# Fitting a nanobody to an oily patch ringed with charge

How does a binder cover exposed hydrophobic side chains when arginines and glutamates sit right beside them? Burying the first kind is usually favorable, while taking water from the second is costly unless a polar partner replaces it. A site on holo-[acyl-carrier-protein] synthase from Eubacteriales poses this problem.

Target sequence: MYPGVDVIEIERVEQAFKRQPKLVERLFTERECKALKGKAVQSYAARFAGKEAILKTLGSELPGLSWHDIEILTNPSGEPIVYLSSRAMAKVSVRGGSQVRVSLSHNRTQAMAFAILT

Starting nanobody: EVQLVESGGGVVQPGGSLRLSCAASGFSVSDNDMYWYRQAAGIERELIASILPLDATKYVDSVKGRFTISRDNSENTMYLQMNSLRAEDTGLYYCAKLKKSGGGLPVDASEIDYWGQGTLVTVSS

All structures and binding effects here are computed, not measured, and may be mistaken. Numbering runs sequentially along each chain, and residues are the nanobody's unless marked as the target's. Each candidate is built from and compared with the working design, the best so far, and only predicted gains carry forward.

## CDR3 and the CDR2 leucine

What do S101→D and L105→I do in CDR3? Predicted binding is essentially unchanged. D101 only grazes target R26, where serine packed. I105 keeps the backbone hydrogen bond to target L65 and extends its packing from target P63 to L62 and G64, with no net benefit.

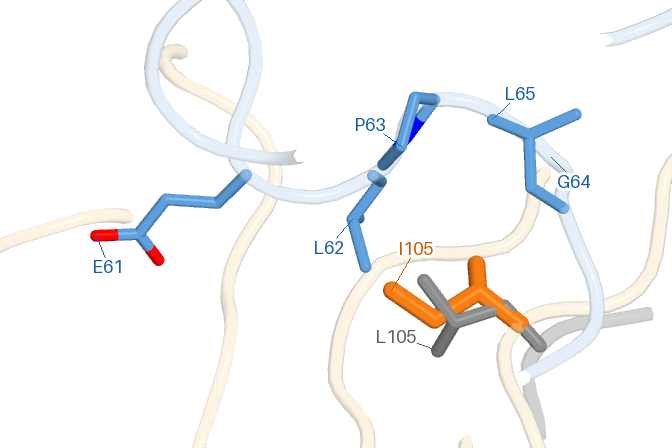
L105→I beside target E61 to L65, with the old side chain gray, the new orange and the target blue. Here and below, any dashes link polar atoms that lie close in one sampled model; the text counts only contacts that most of the models share.

How about L54→A in CDR2 with E111→W in CDR3? The predicted loss is large, and no reliable binding position emerges. L54 normally rests against target I8, V13, A16 and F48, whereas E111 merely brushes target R87. Shortening the leucine seems the likelier cause, though neither substitution is isolated.

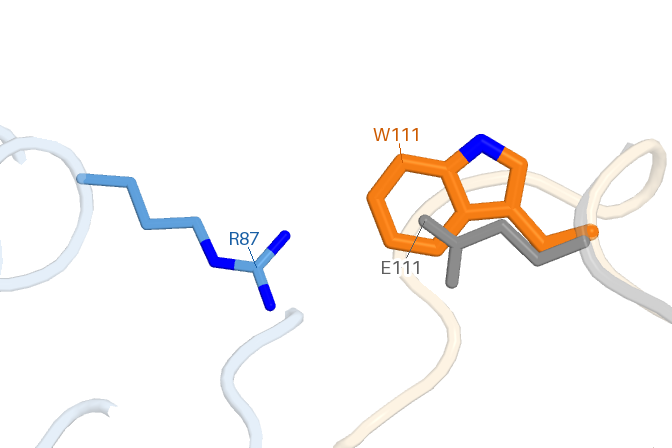
E111→W near target R87, with the candidate laid onto the earlier pose.

Does G104→S in CDR3 matter? It brings a predicted gain and enters the working design. Glycine skimmed target L65, S66 and W67, serine skims only S66, and some hydrogen bonds disappear elsewhere. The contacts do not explain the gain, although serine may restrict a flexible loop.

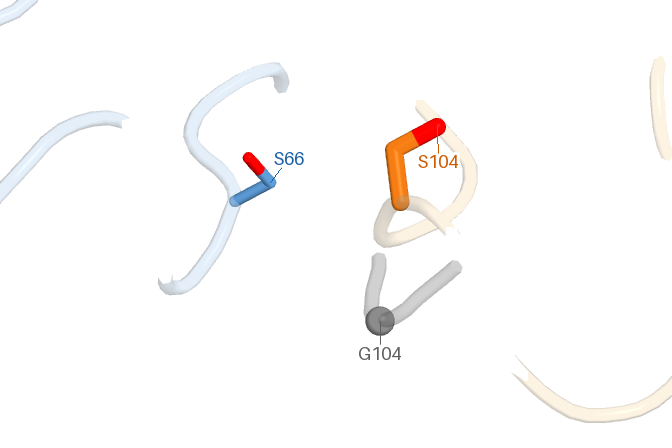
G104→S near target S66, with the old binder laid onto the new pose.

What follows from S101→P, G102→T and G103→Q next door? By the model, this candidate is more likely to bind, so all three are kept. The old stretch hardly engaged the target. Now P101 leans on target R26, T102 makes a backbone hydrogen bond with it, and Q103 lightly meets R26 and target L65 to H68. Adding proline and removing glycines may together stiffen the loop in a useful shape.

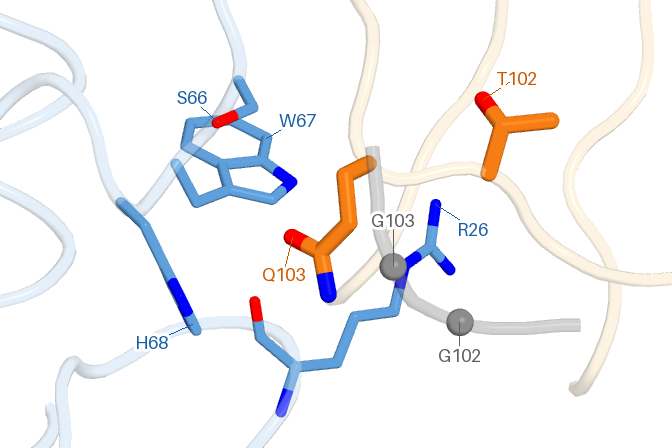
G103→Q and G102→T with target R26, S66, W67 and H68.

How do S30→A in CDR1, L54→G and L105→I fare? They give a large predicted loss and no dependable placement. S30 had only glancing contacts, and I105 was tolerated earlier. Suspicion therefore falls on glycine 54, which has no side chain to offer target I8, V13, L27 and F48.

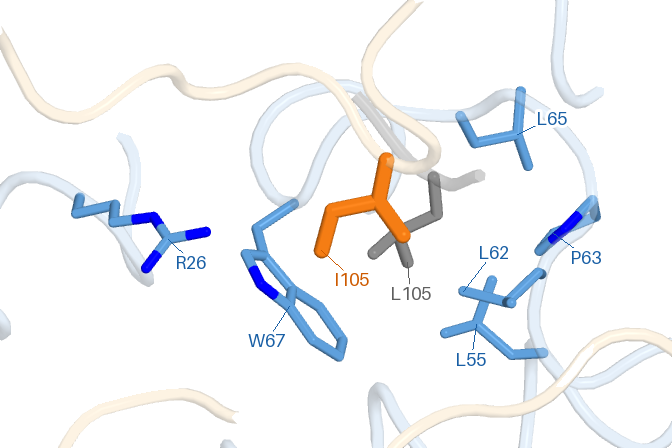
L105→I with target L55, L62, P63, L65 and W67.

What about S104→I, L105→R and P106→Y in CDR3? The model finds binding less likely. Position 104 stays peripheral, R105 gains a salt bridge to target E52, and Y106 reaches target P63 as well as L62, which K58 releases. R105 also lies against target L55 and W67, where burying its charge may cost more than the bridge repays.

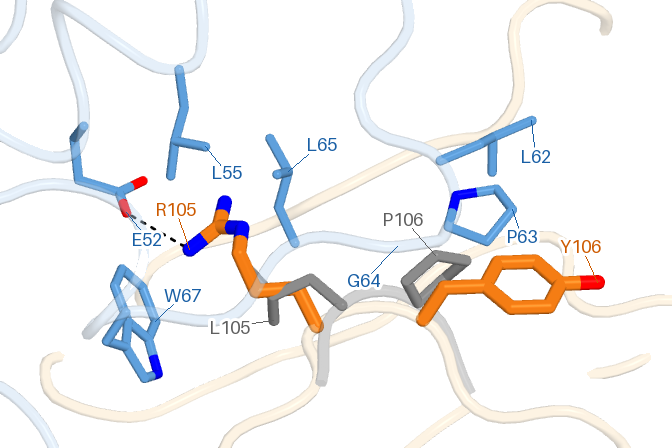
L105→R and P106→Y with target E52, L55, L62, P63 and W67.

## CDR1 and CDR2 along the helices

What does D55→Y do in CDR2? It causes a predicted loss. Tyrosine still lies against target R12 and adds a hydrogen bond to target R19, but the aspartate's salt bridge to R12 is gone. Charge pairing appears more useful here than a large ring.

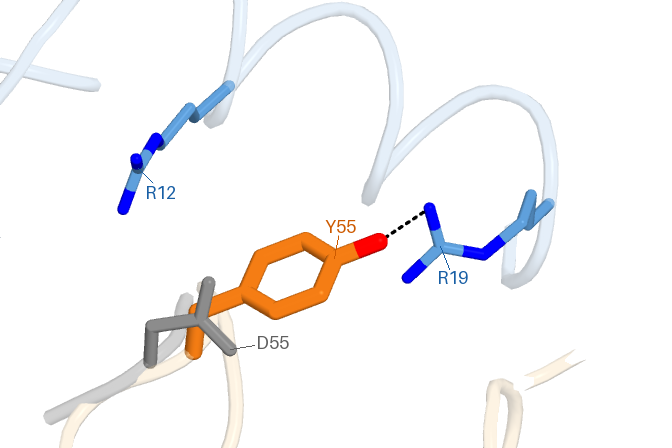
D55→Y with target R12 and R19.

And P53→M in CDR2 with Q103→H? This pair is less likely to bind, by the model. Methionine keeps proline's contacts with target L23, R26 and L27 and adds W67, while histidine gains hydrogen bonds to target W67 and H68. However, L54 leaves target L27 and framework K64 loses its salt bridge to target E61. The local additions may disturb the wider fit.

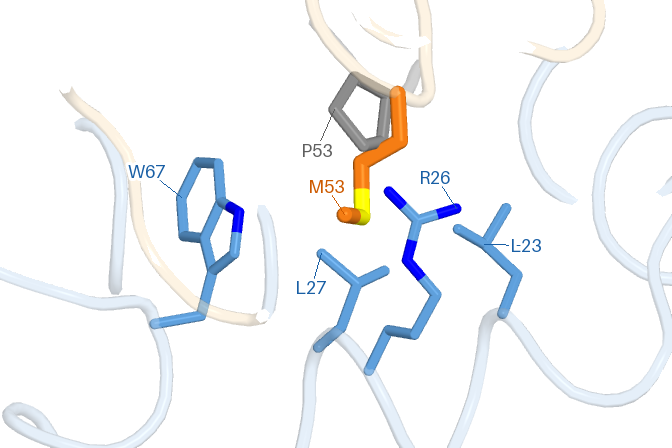
P53→M among target L23, R26, L27 and W67.

Where do D31→R in CDR1 and L52→I in CDR2 lead? They lead to a large predicted loss. D31 formed a salt bridge with target R19 and packed against Q20, but arginine scarcely reaches either. Since I52 retains contact with target W67, the charge reversal is the more plausible cause.

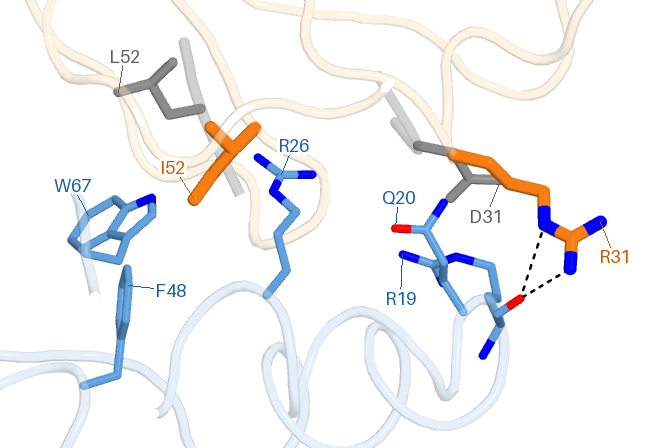
D31→R and L52→I with target R19, Q20, F48 and W67.

## Around the target's loop

What comes of S30→R and P106→W? The result is a large predicted gain, and both join the working design. Tryptophan covers target L62 and P63, where proline reached only L62. R30 turns a faint contact with target R19 into packing, despite their like charges. Extra buried surface may outweigh that repulsion and the loss of K64's salt bridge to target E61, but the credit cannot be divided between the substitutions.

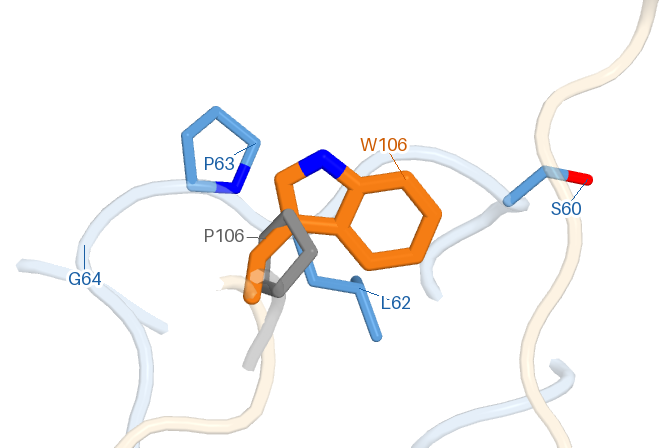
P106→W beside target S60, L62, P63 and G64.

How do L52→I and L105→W compare? They make binding less likely, by the model. I52 adds target F48, and W105 adds target I70 to the contacts leucine already made. Meanwhile P53 comes away from target L23 and R26, suggesting that the new shapes fit at the expense of existing packing.

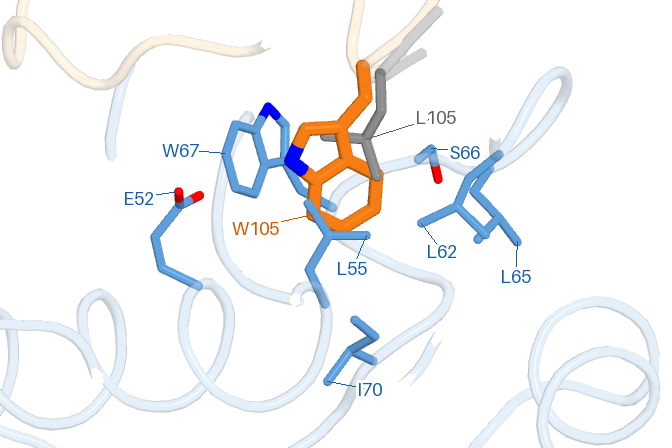
L105→W among target L55, L65, S66, W67 and I70.

Do P101→D, T102→S and Q103→H shift the balance? The prediction stays about level, so the working design stands. D101 exchanges packing on target R26 for a salt bridge, S102 preserves the backbone hydrogen bond there, and H103 keeps glutamine's contacts with target R26, W67 and H68. Different side chains seem able to do this job.

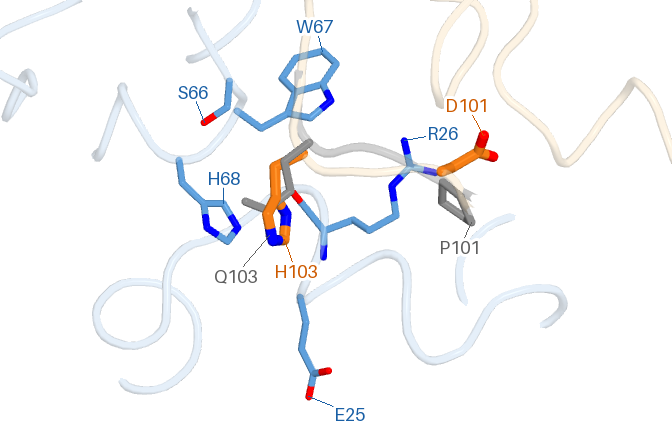
Q103→H and P101→D near target R26, W67 and H68.

## The surface around target R26 and F48

What happens with P53→Q and A56→Y in CDR2, plus L105→Y? Predicted binding falls sharply. Q53 trades proline's packing on target L23, R26 and L27 for a hydrogen bond to Q20. Both tyrosines reach target E52, and Y56 hydrogen-bonds to target D6. Yet D33 loses its salt bridge to target R26, and L52 leaves target W67. The added bulk may displace established contacts.

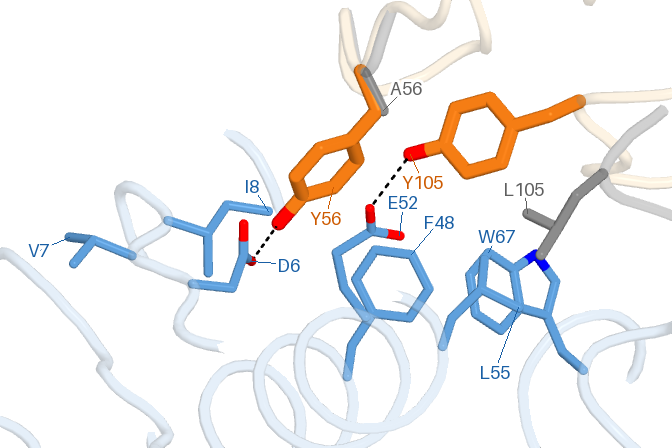
L105→Y and A56→Y with target D6, F48, E52 and W67, with the old binder laid onto the new pose.

What of D31→K, P53→K and Q103→A? The model rates binding far less likely and cannot place the nanobody with confidence. One lysine replaces the acid paired with target R19, another brings charge toward target L23, R26 and L27, and alanine removes the side chain that met target H68. Any of these could contribute.

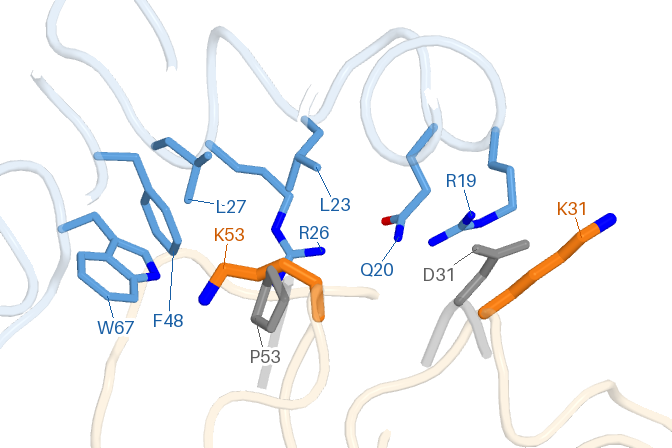
P53→K and D31→K with target R19, Q20, L23, R26 and L27.

How does D33→G in CDR1 combine with P101→A? Together they produce a large predicted loss, leaving the binding geometry uncertain. Both original residues engage target R26, D33 by a salt bridge and P101 by packing. Position 101 has accepted other residues, which points toward the missing aspartate.

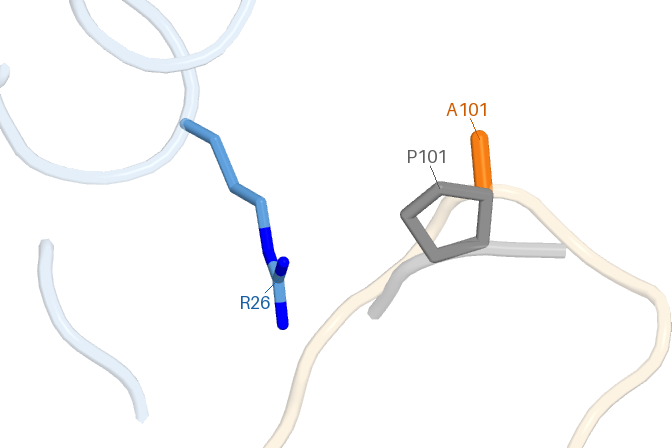
P101→A near target R26, with the candidate laid onto the earlier pose.

What does A56→N do alone? It registers as a predicted loss. Alanine only brushed target F48 and E52, whereas asparagine presses against both and hydrogen-bonds to E52. Elsewhere, L54 leaves target R12 and K64 loses a hydrogen bond to target S60. A larger, polar group may crowd this spot.

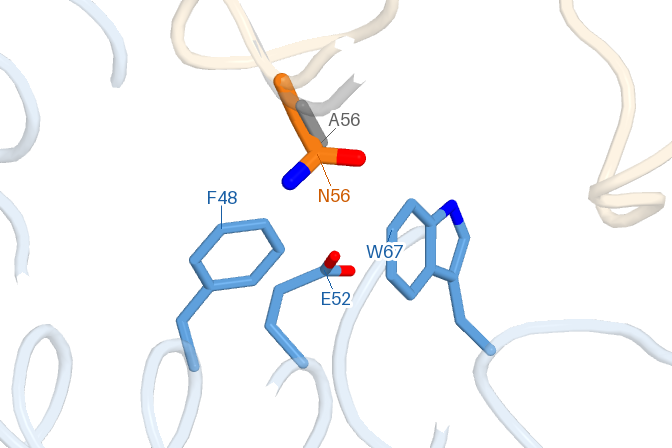
A56→N with target F48, E52 and W67.

And L54→D? Binding becomes far less likely, by the model, with no trustworthy pose. Leucine packed against target I8, R12, V13 and F48. Even with that arginine nearby, a short, charged side chain appears poorly suited to such oily surroundings. This single substitution supports the suspicion raised by alanine and glycine here.

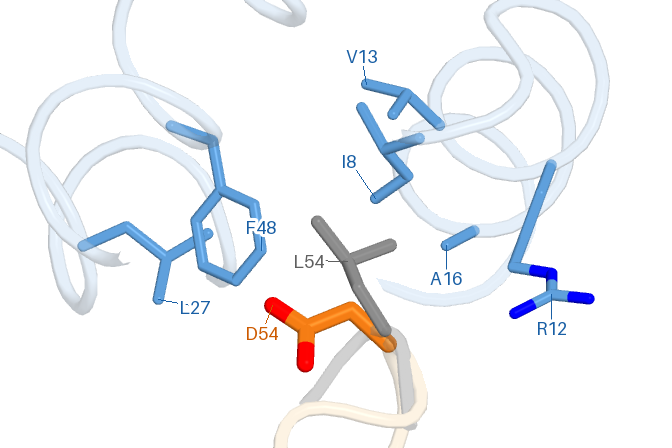
L54→D near target I8, R12, V13 and F48, with the candidate laid onto the earlier pose.

## The whole interface

The best design overall carries S30→R, S101→P, G102→T, G103→Q, G104→S and P106→W. It shows a large predicted gain over the start, with a confidently modelled interface.

Final sequence: EVQLVESGGGVVQPGGSLRLSCAASGFSVRDNDMYWYRQAAGIERELIASILPLDATKYVDSVKGRFTISRDNSENTMYLQMNSLRAEDTGLYYCAKLKKPTQSLWVDASEIDYWGQGTLVTVSS

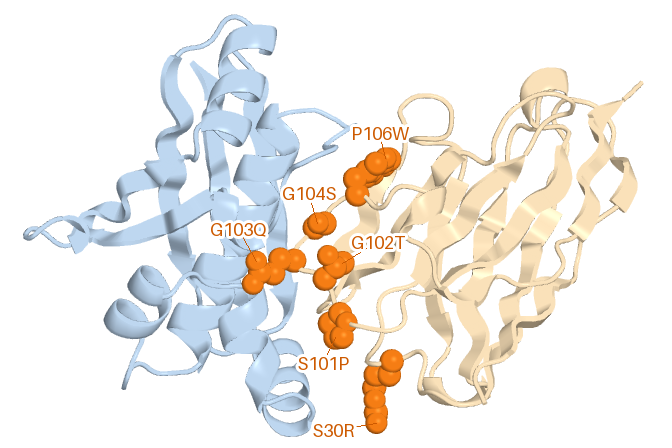
The final complex, with the target pale blue, the nanobody pale orange and side chains that differ from the start as orange spheres.

The predictions favor a hydrophobic CDR2: L54 against target I8, V13 and F48, compact P53 against target L23 and L27, and L52 on target W67, with a small alanine at 56. Around it they favor acids, with D31, D33 and D55 paired to target R19, R26 and R12 respectively, while K58 pairs with target E52.

In CDR3, they favor fewer glycines, backbone hydrogen bonds to target R26, L65 and W67, and a medium-sized aliphatic residue at 105. A broad tryptophan at 106 over target L62 and P63 does well in combination with R30.

They argue against shrinking or charging position 54, removing the paired acids, and enlarging 53, 56 or 105, though much of that evidence comes from combined substitutions. A new contact often brings no predicted benefit when an existing one is lost to make room.